# A helical minibinder against a Micromonospora SH3 domain

A tryptophan on a β-strand is the most distinctive residue of this site on a bacterial SH3 domain from Micromonospora. The binder is an 82-residue miniprotein that lays two helices against it and the neighbouring strands and loops. All structures and binding outcomes here are computed predictions, not measurements.

Target sequence: MKVIGKIPRAIAMIAATVCLGLVSTGTPALAAPYTVWAWHDANVRSNTSTSASIVGKIYASNGYPAQCYVIGQTVKDLGYTNKYWVLIDLKNGGHGWVSGIYLQGDQMGNVNTEC

Starting binder sequence: QQSYEELLKEVQEKLAQDRKNAERGMKDHIEKLKKEGKDLSKEEIEEKIQEIEQNHQENLKYLEEKMYSDMMKKMEKQAAEQ

Predicted starting complex, target first:
């Protein structure tokens, strides 16, 4: 189909129906159902990039509440390579991203839920 | 919508796992300190062990407080939706 966004009845109704169905997934069990365990100190970033602002830090041997993971900037550090970033809660009530490269477990720090 | 009992059980199971993981991490950290700190005095090693143990207790306290706070927020949200 070559008509982009100009079939309002079909596209609008389908899009609205699909969006409502997706929104109905909305009440999670716990906000941060995982704990990730740092094996190395690391920065917590405002986005999934090493050029993003630092909004916190994690420390080796400590655990941090975590929600989900995404693929972001690939990090090469400490002899490892990792493209996954994990969304963790901060003590100040905010959230931030930490590269899975610094987390114990699998590449997502044993977080099984993609954001 | 989770019942109070189901949510409490989930929280208690996660906290039990967190305590186990935190204790293992603390013991591993102390073991690494002893292996890598052979040039440190006995007093320096003891001071660093106390720091590791204090950090362990503070981190576990944070995880427990956060988990119960999150549970309470979820219960408040569920009550408000009735």
């Amino acid at each position: 189909m070559k008509v982009i966004g100009k079939i309002p009845r079909a596209i609008a109704m389908i899009a609205a129906t699909v969006c409502l169905g997706l929104v109905s997934t909305g009440t999670p069990a716990l906000a941060a159902p995982y704990t990730v365990w740092a094996w190395h100190d690391a920065n917590v970033r405002s986005n999934t990039s090493t050029s993003a602002s630092i909004v916190g830090k994690i420390y080796a041997s400590n655990g941090y509440p975590a929600q989900c993971y995404v693929i972001g900037q690939t990090v090469k550090d400490l002899g490892y390579t990792n493209k996954y970033w994990v969304l963790i809660d901060l003590k100040n009530g905010g959230h931030g991203w930490v590269s899975g490269i610094y987390l114990q477990g699998d590449q997502m720090g044993n977080v099984n839920t993609e954001c | 919508q989770q019942s109070y009992e189901e949510l409490l059980k989930e929280v208690q199971e996660k906290l039990a796992q967190d305590r186990k993981n935190a204790e293992r991490g603390m013991k591993d950290h102390i073991e690494k300190l002893k292996k890598e700190g052979k040039d440190l005095s006995k007093e320096e090693i003891e001071e660093k062990i106390q720091e590791i143990e204090q950090n362990h207790q503070e981190n576990l306290k944070y995880l427990e407080e956060k988990m119960y706070s999150d549970m309470m927020k979820k219960m408040e949200k569920q009550a408000a939706e009735q």

In the starting model, binder helix 1 runs past target Thr35, Trp37 and Ser61, while helix 2 covers target Asn62 to Pro65 and reaches Asp89 and Lys91. Each variant is built on, and compared with, the best design so far, called the parent.

## 1. Asparagine 59 to threonine

Asparagine 59 to threonine on the binder sends predicted binding sharply down from the parent. Asn59, in helix 2, rests against target Asn62 and hydrogen-bonds to the backbone of target Gly63. The variant cannot be placed reliably, possibly because the shorter, branched threonine falls short of that backbone.

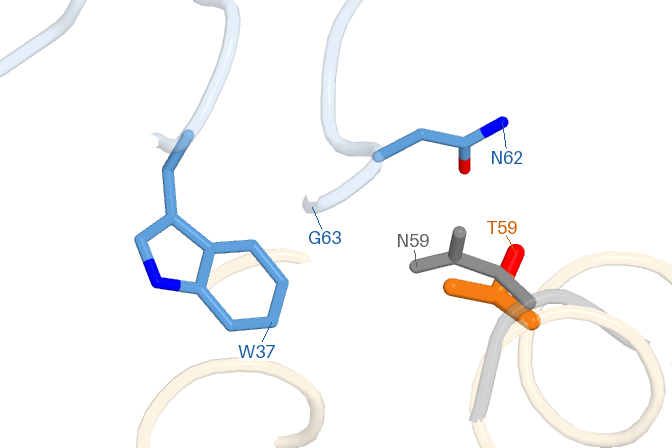
Binder asparagine 59 to threonine near target Trp37, Asn62 and Gly63, with the old side chain gray, the new one orange and target residues blue. The close-ups each come from a single predicted structure, whose polar contacts are dashed; the text counts only contacts that most of the models share.

## 2. Lysine 74 to arginine

Changing lysine 74 to arginine leaves the binder predicted to bind about as well as before. Neither side chain makes a lasting contact with the target from this late position in helix 2. The pose shifts, but the exchange preserves the positive charge and offers no evident gain, so the parent stays.

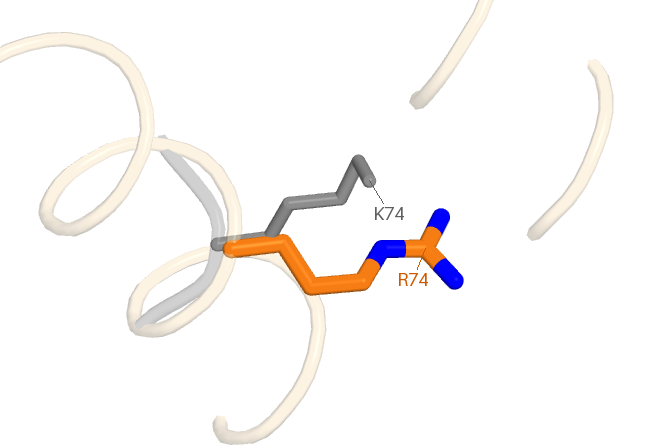
Binder lysine 74 to arginine, with no target residue near enough to draw.

## 3. Alanine 22 to phenylalanine

Within the binder, the alanine 22 to phenylalanine change greatly decreases predicted affinity. Ala22, in helix 1, sets its methyl group against target Trp37. No dependable pose emerges with phenylalanine, suggesting that the helix lies too close to the indole to admit another ring.

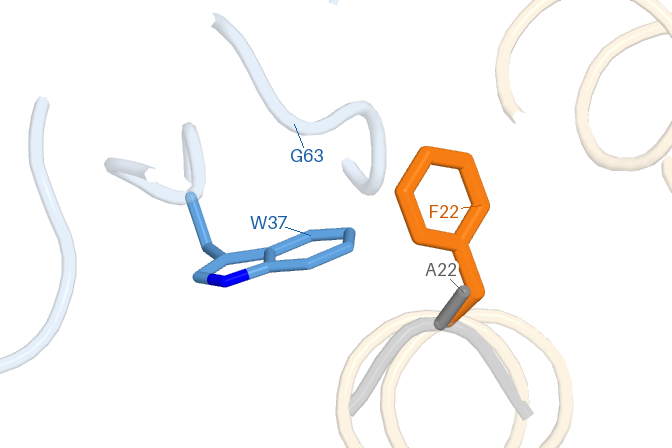
Binder alanine 22 to phenylalanine beside target Trp37 and Gly63.

## 4. Tyrosine 62 to glutamate

With tyrosine 62 to glutamate on the binder, predicted binding is down. Tyr62, in helix 2, lies against target Pro65 and Lys91. Glutamate still touches the lysine and forms a salt bridge with it, but loses the proline. An exposed ion pair apparently does not repay the loss of ring packing.

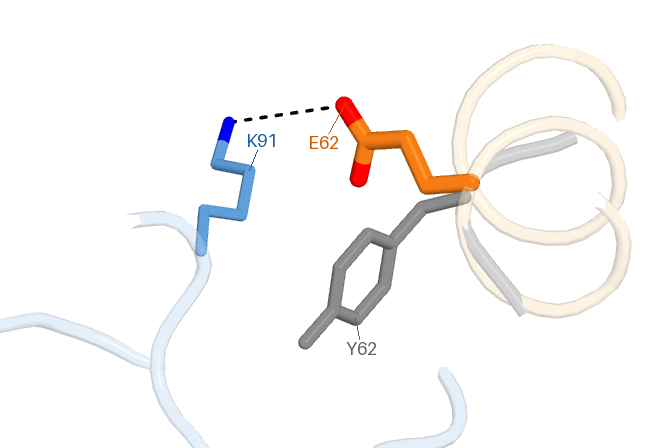
Binder tyrosine 62 to glutamate beside target Lys91.

## 5. Glutamate 10 to leucine and aspartate 18 to tyrosine

Glutamate 10 to leucine and aspartate 18 to tyrosine together are predicted to make the binder bind far worse. Both are in helix 1, where Glu10 has no stable target contact and Asp18 hydrogen-bonds to target Thr35 while touching it and Trp37. The variant's placement is uncertain. Tyrosine may crowd the strand, although the mutations' effects cannot be separated.

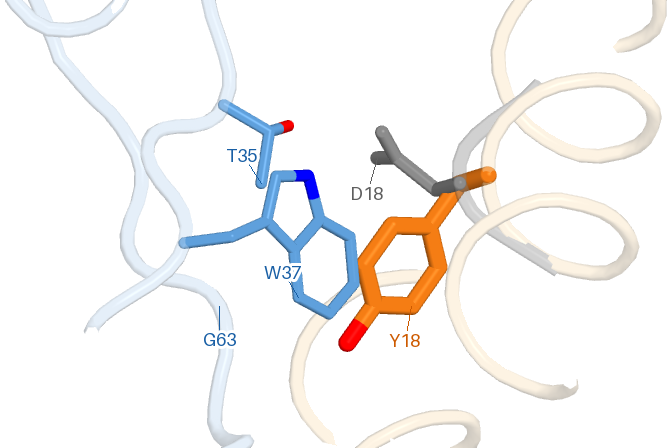
Binder aspartate 18 to tyrosine near target Thr35, Trp37 and Gly63.

## 6. Leucine 63 to arginine

The leucine 63 to arginine change decreases the binder's predicted affinity. Leu63, in helix 2, nestles among target Thr35, Trp37, Gly63, Tyr64 and Pro65. The variant adopts a different pose, with arginine against target Trp39. The original, largely nonpolar patch probably cannot accommodate a long, charged side chain.

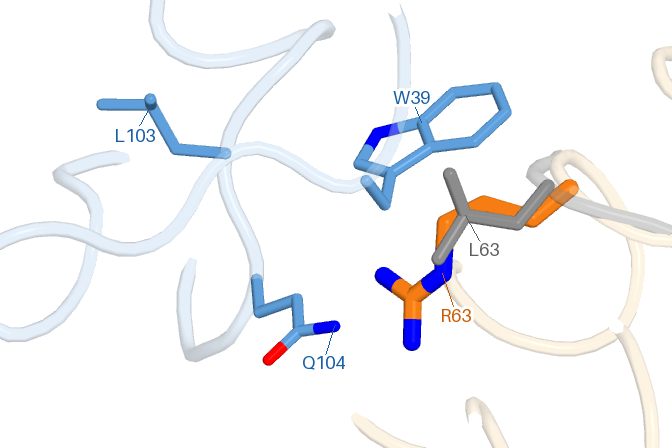
Binder leucine 63 to arginine with target Trp39, Leu103 and Gln104.

## 7. Lysine 14 to leucine

Lysine 14 to leucine on the binder leaves predicted binding essentially flat. Lys14, in helix 1, contacts target Pro33 and Tyr34 and hydrogen-bonds to Thr35. In a shifted pose, leucine only grazes target Leu30 and Pro33. The lysine's interactions therefore seem dispensable, but with nothing gained the parent is kept.

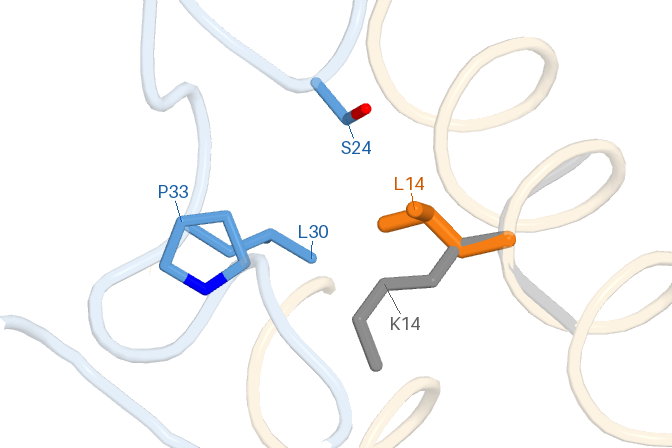
Binder lysine 14 to leucine near target Ser24, Leu30 and Pro33.

## 8. Tyrosine 62 to leucine

Mutating tyrosine 62 to leucine makes the binder much weaker in the prediction. The tyrosine ring spans target Pro65 and Lys91, whereas the leucine variant finds no reliable arrangement. Hydrophobicity alone appears insufficient here, perhaps because a branched side chain cannot reproduce the flat face that meets the proline.

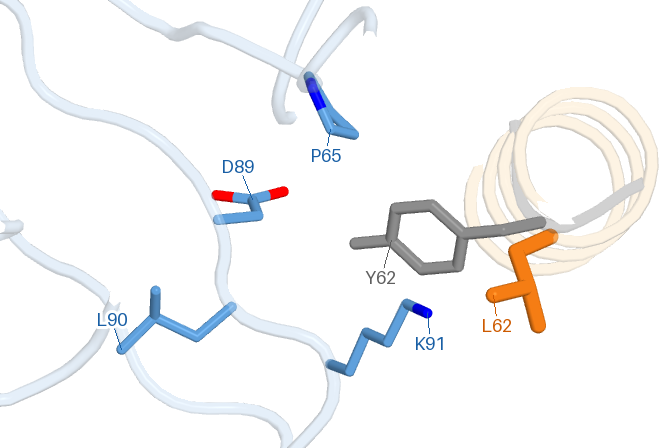
Binder tyrosine 62 to leucine near target Pro65, Asp89, Leu90 and Lys91.

## 9. Glutamate 10 to leucine and aspartate 18 to glutamate

Within the binder, glutamate 10 to leucine with aspartate 18 to glutamate greatly decreases predicted affinity. Position 10 remains free of the target, and Glu18 keeps the hydrogen bond to target Thr35 and the packing against Thr35 and Trp37. The pose shifts, but these contacts do not explain the decline. Because variant 5 also carries Leu10, neither result can be assigned to position 18 alone.

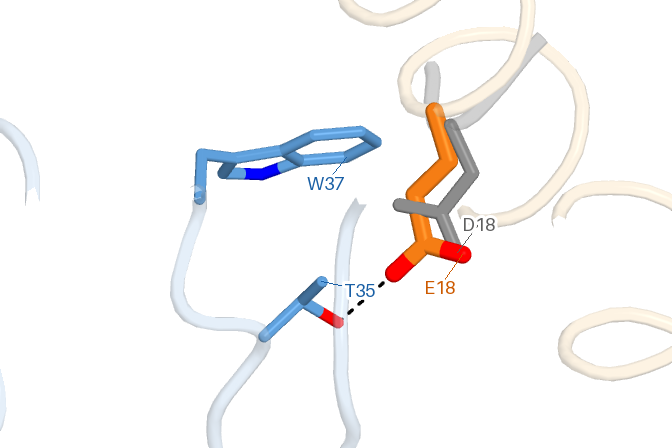
Binder aspartate 18 to glutamate beside target Thr35 and Trp37.

## 10. Asparagine 55 to histidine and lysine 66 to leucine

With asparagine 55 to histidine and lysine 66 to leucine on the binder, predicted binding falls. In helix 2, Asn55 only brushes target Asn62, while His55 meets target Tyr59. Leu66 retains the lysine's contact with target Pro65 but gives up its salt bridge to Asp89.

The binder also moves, breaking the hydrogen bonds from its Asp18 to target Thr35 and its His29 to target Ser61. These polar losses may outweigh the new histidine contact, though either mutation could cause the movement.

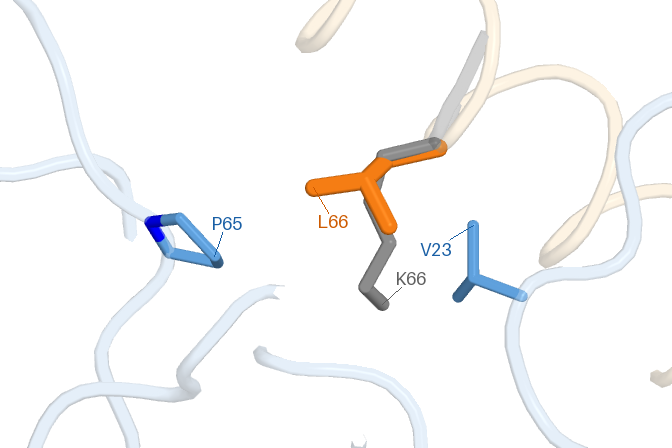
Binder lysine 66 to leucine near target Val23 and Pro65.

## 11. Lysine 66 to glutamate

Lysine 66 to glutamate is predicted to make the binder bind far worse. Packing against target Pro65 and the salt bridge to target Asp89 give way to one carboxylate facing another. Binder Asp70 no longer lies near Asp89, but that relief is evidently insufficient. Repulsion at position 66, added to the lost contacts, is the likely cause.

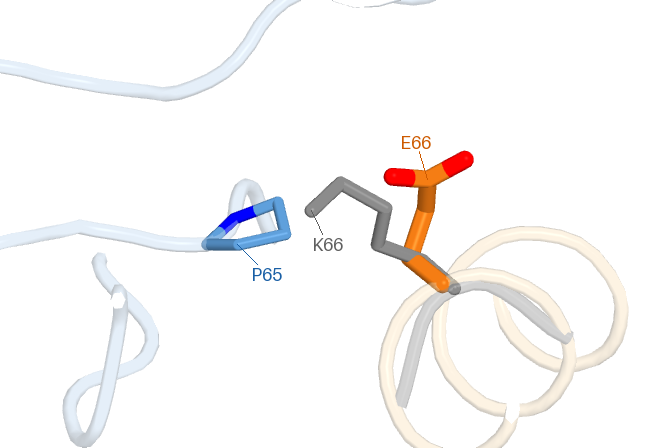
Binder lysine 66 to glutamate near target Pro65.

## 12. Alanine 22 to arginine

The alanine 22 to arginine change greatly decreases the binder's predicted affinity. Arginine can stack on tryptophan, yet replacing the methyl group that touches target Trp37 leaves no trustworthy pose. Together with the phenylalanine result, this points to a size limit at position 22.

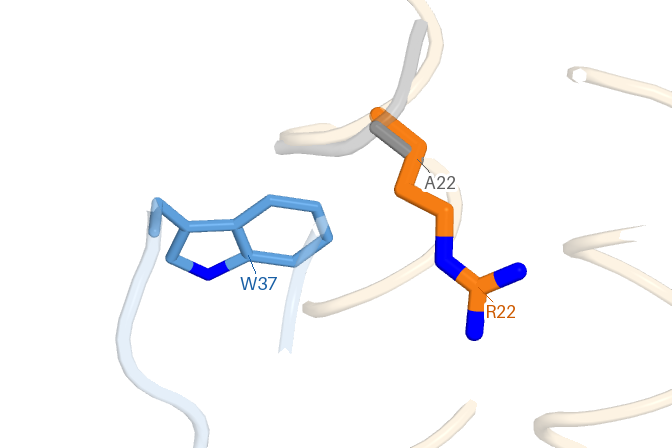
Binder alanine 22 to arginine beside target Trp37.

## 13. Tyrosine 62 to phenylalanine

Tyrosine 62 to phenylalanine on the binder brings predicted binding up. The ring keeps its contacts with target Pro65 and Lys91 and now also meets Leu90. Removing the hydroxyl plausibly lets it settle into this nonpolar surface while preserving the aromatic face that glutamate and leucine lack. This variant becomes the parent.

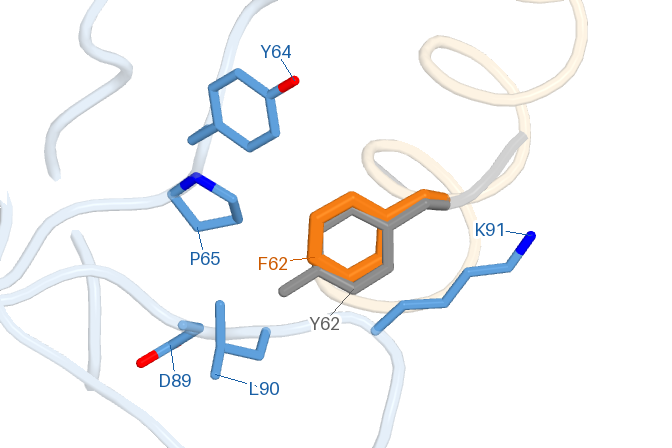
Binder tyrosine 62 to phenylalanine among target Tyr64, Pro65, Asp89, Leu90 and Lys91.

## 14. Aspartate 18 to glutamate and leucine 63 to arginine

Combining aspartate 18 to glutamate with leucine 63 to arginine makes the binder far weaker in the prediction. In the parent, Asp18 engages target Thr35 and Trp37, and Leu63 covers target Gly63, Tyr64 and Pro65. The variant has no well-defined pose. Arginine was unfavorable alone and probably contributes again, while the glutamate's share is unresolved.

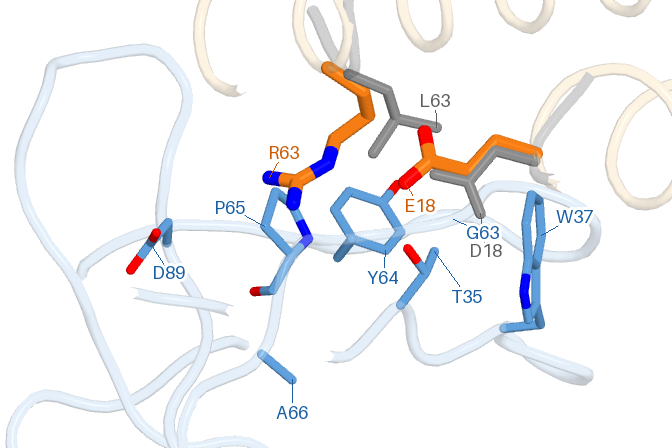
Binder aspartate 18 to glutamate and leucine 63 to arginine near target Thr35, Trp37, Gly63, Tyr64 and Pro65.

## 15. Phenylalanine 62 to glutamine and lysine 66 to phenylalanine

Within the binder, phenylalanine 62 to glutamine with lysine 66 to phenylalanine greatly decreases predicted affinity. Gln62 retains target Lys91 but loses Pro65 and Leu90. Phe66 touches target Pro33, Pro65 and Asp89, without the salt bridge.

The shifted pose adds contacts from binder Lys14 to target Ala32 and binder Met67 to target Pro33. Target Ser61 now hydrogen-bonds to the backbone of binder Gly25 in place of His29. These gains, and the new ring one helical turn along, apparently cannot compensate for the combined losses.

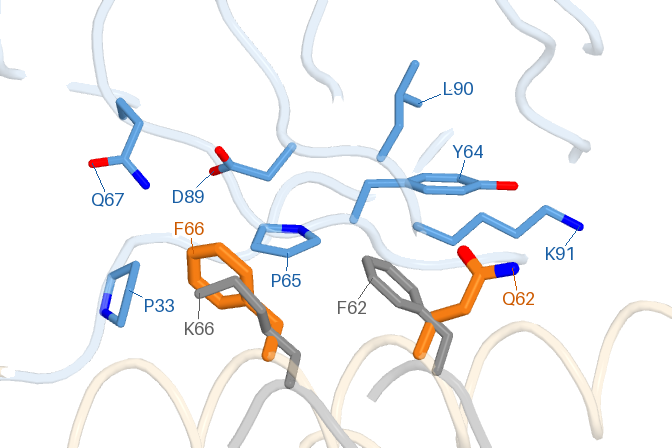
Binder phenylalanine 62 to glutamine and lysine 66 to phenylalanine near target Pro33, Pro65, Asp89, Leu90 and Lys91.

## 16. Glycine 25 to histidine and phenylalanine 62 to alanine

With glycine 25 to histidine and phenylalanine 62 to alanine on the binder, predicted binding drops steeply. Gly25, in helix 1, just reaches target Ser61, while Phe62 covers target Pro65, Leu90 and Lys91. The variant cannot be positioned with confidence. Loss of the ring could account for this, so little can be concluded about histidine at position 25.

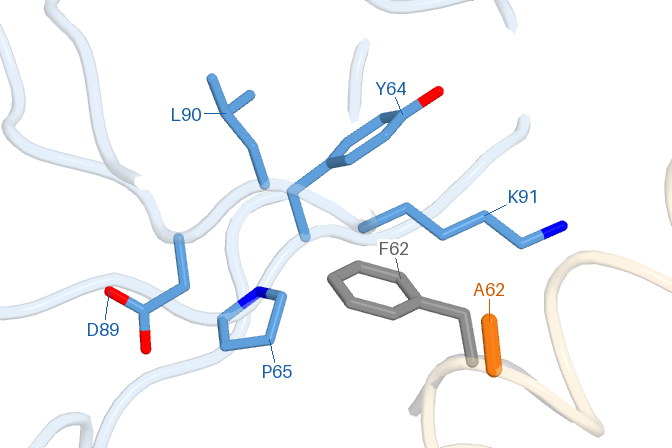
Binder phenylalanine 62 to alanine near target Tyr64, Pro65, Leu90 and Lys91.

## 17. Glycine 25 to methionine and aspartate 28 to asparagine

Glycine 25 to methionine and aspartate 28 to asparagine together are predicted to make the binder bind better. Where glycine only skims target Ser61, methionine packs against Trp37, Ser61 and Gln104. Position 28, also in helix 1, has no persistent target contact before or after.

The flexible methionine may fill empty space beside the indole, and it generally suits a helix better than glycine. However, the charge removed at position 28 could also matter, and neither mutation is tested alone. Both are carried into the new parent.

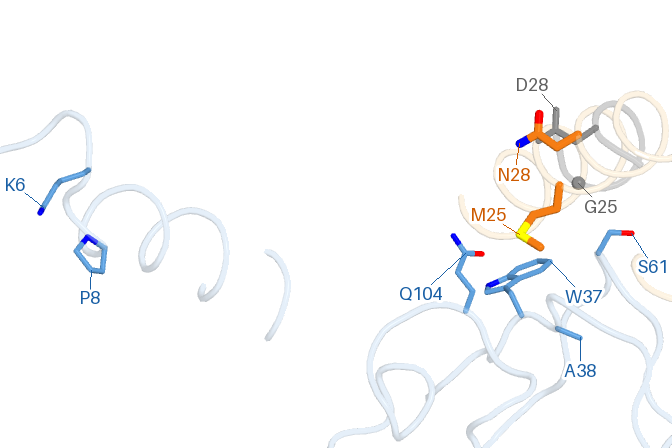
Binder glycine 25 to methionine and aspartate 28 to asparagine near target Trp37, Ala38, Ser61 and Gln104.

## 18. Lysine 74 to proline

The lysine 74 to proline change does not appreciably alter the binder's predicted affinity. In this parent Lys74 lightly touches target Thr27, whereas proline rests on target Leu30. As the pose shifts, binder Asn59, Leu63 and Met67 gain contacts with target Tyr64, Thr35 and Pro33, respectively, while the salt bridge from binder Lys66 to target Asp89 is lost. Gains and losses may cancel, and the position seems to tolerate even a helix breaker. The parent is retained.

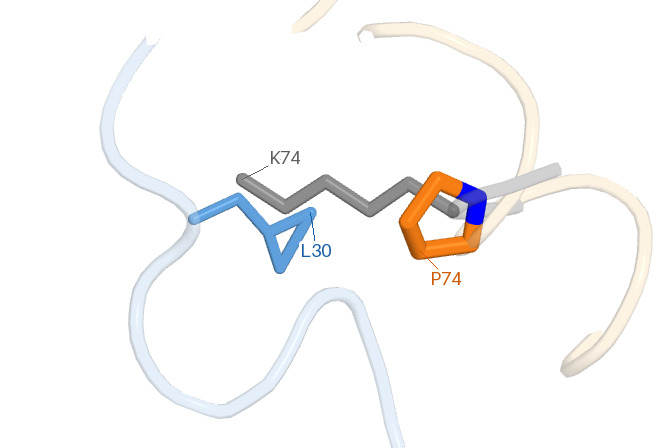
Binder lysine 74 to proline beside target Leu30.

## Final design and site preferences

The best design is variant 17, which carries tyrosine 62 to phenylalanine, glycine 25 to methionine and aspartate 28 to asparagine. It is predicted to bind far better than the starting design, and its interface is modelled with confidence.

Final binder sequence: QQSYEELLKEVQEKLAQDRKNAERMMKNHIEKLKKEGKDLSKEEIEEKIQEIEQNHQENLKFLEEKMYSDMMKKMEKQAAEQ

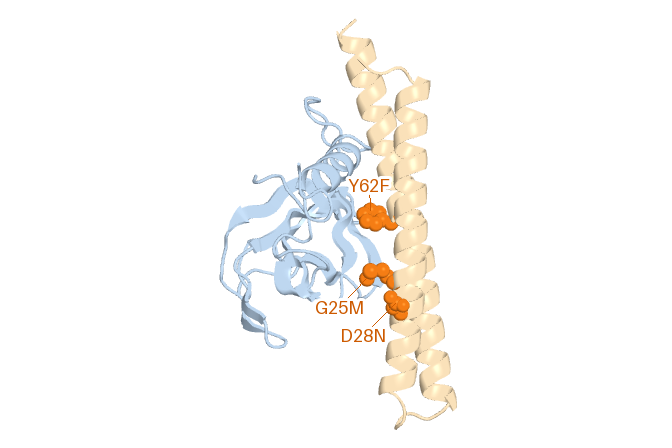
The final complex, with the target pale blue, the binder pale orange and side chains that differ from the start shown as orange spheres.

The predictions favor close nonpolar packing around target Trp37 and Pro65. Against the tryptophan, binder position 22 appears to need a small side chain such as alanine, while position 25 accommodates methionine, favored in combination with Asn28. Around the proline, the predictions favor leucine at binder position 63 and an aromatic ring at 62, with phenylalanine ahead of tyrosine.

Polar contacts border this core. Binder Asn59 is preferred to threonine against the backbone of target Gly63, and Lys66 is the favored partner for target Asp89, although losing that salt bridge is not always costly. Binder Asp18 and His29 hydrogen-bond to target Thr35 and Ser61, but their individual importance is not established. Binder positions 14 and 74 tolerate the substitutions tried.

The predictions argue against bulk at binder position 22, removal of the ring at 62, arginine at 63 and a negative charge at 66.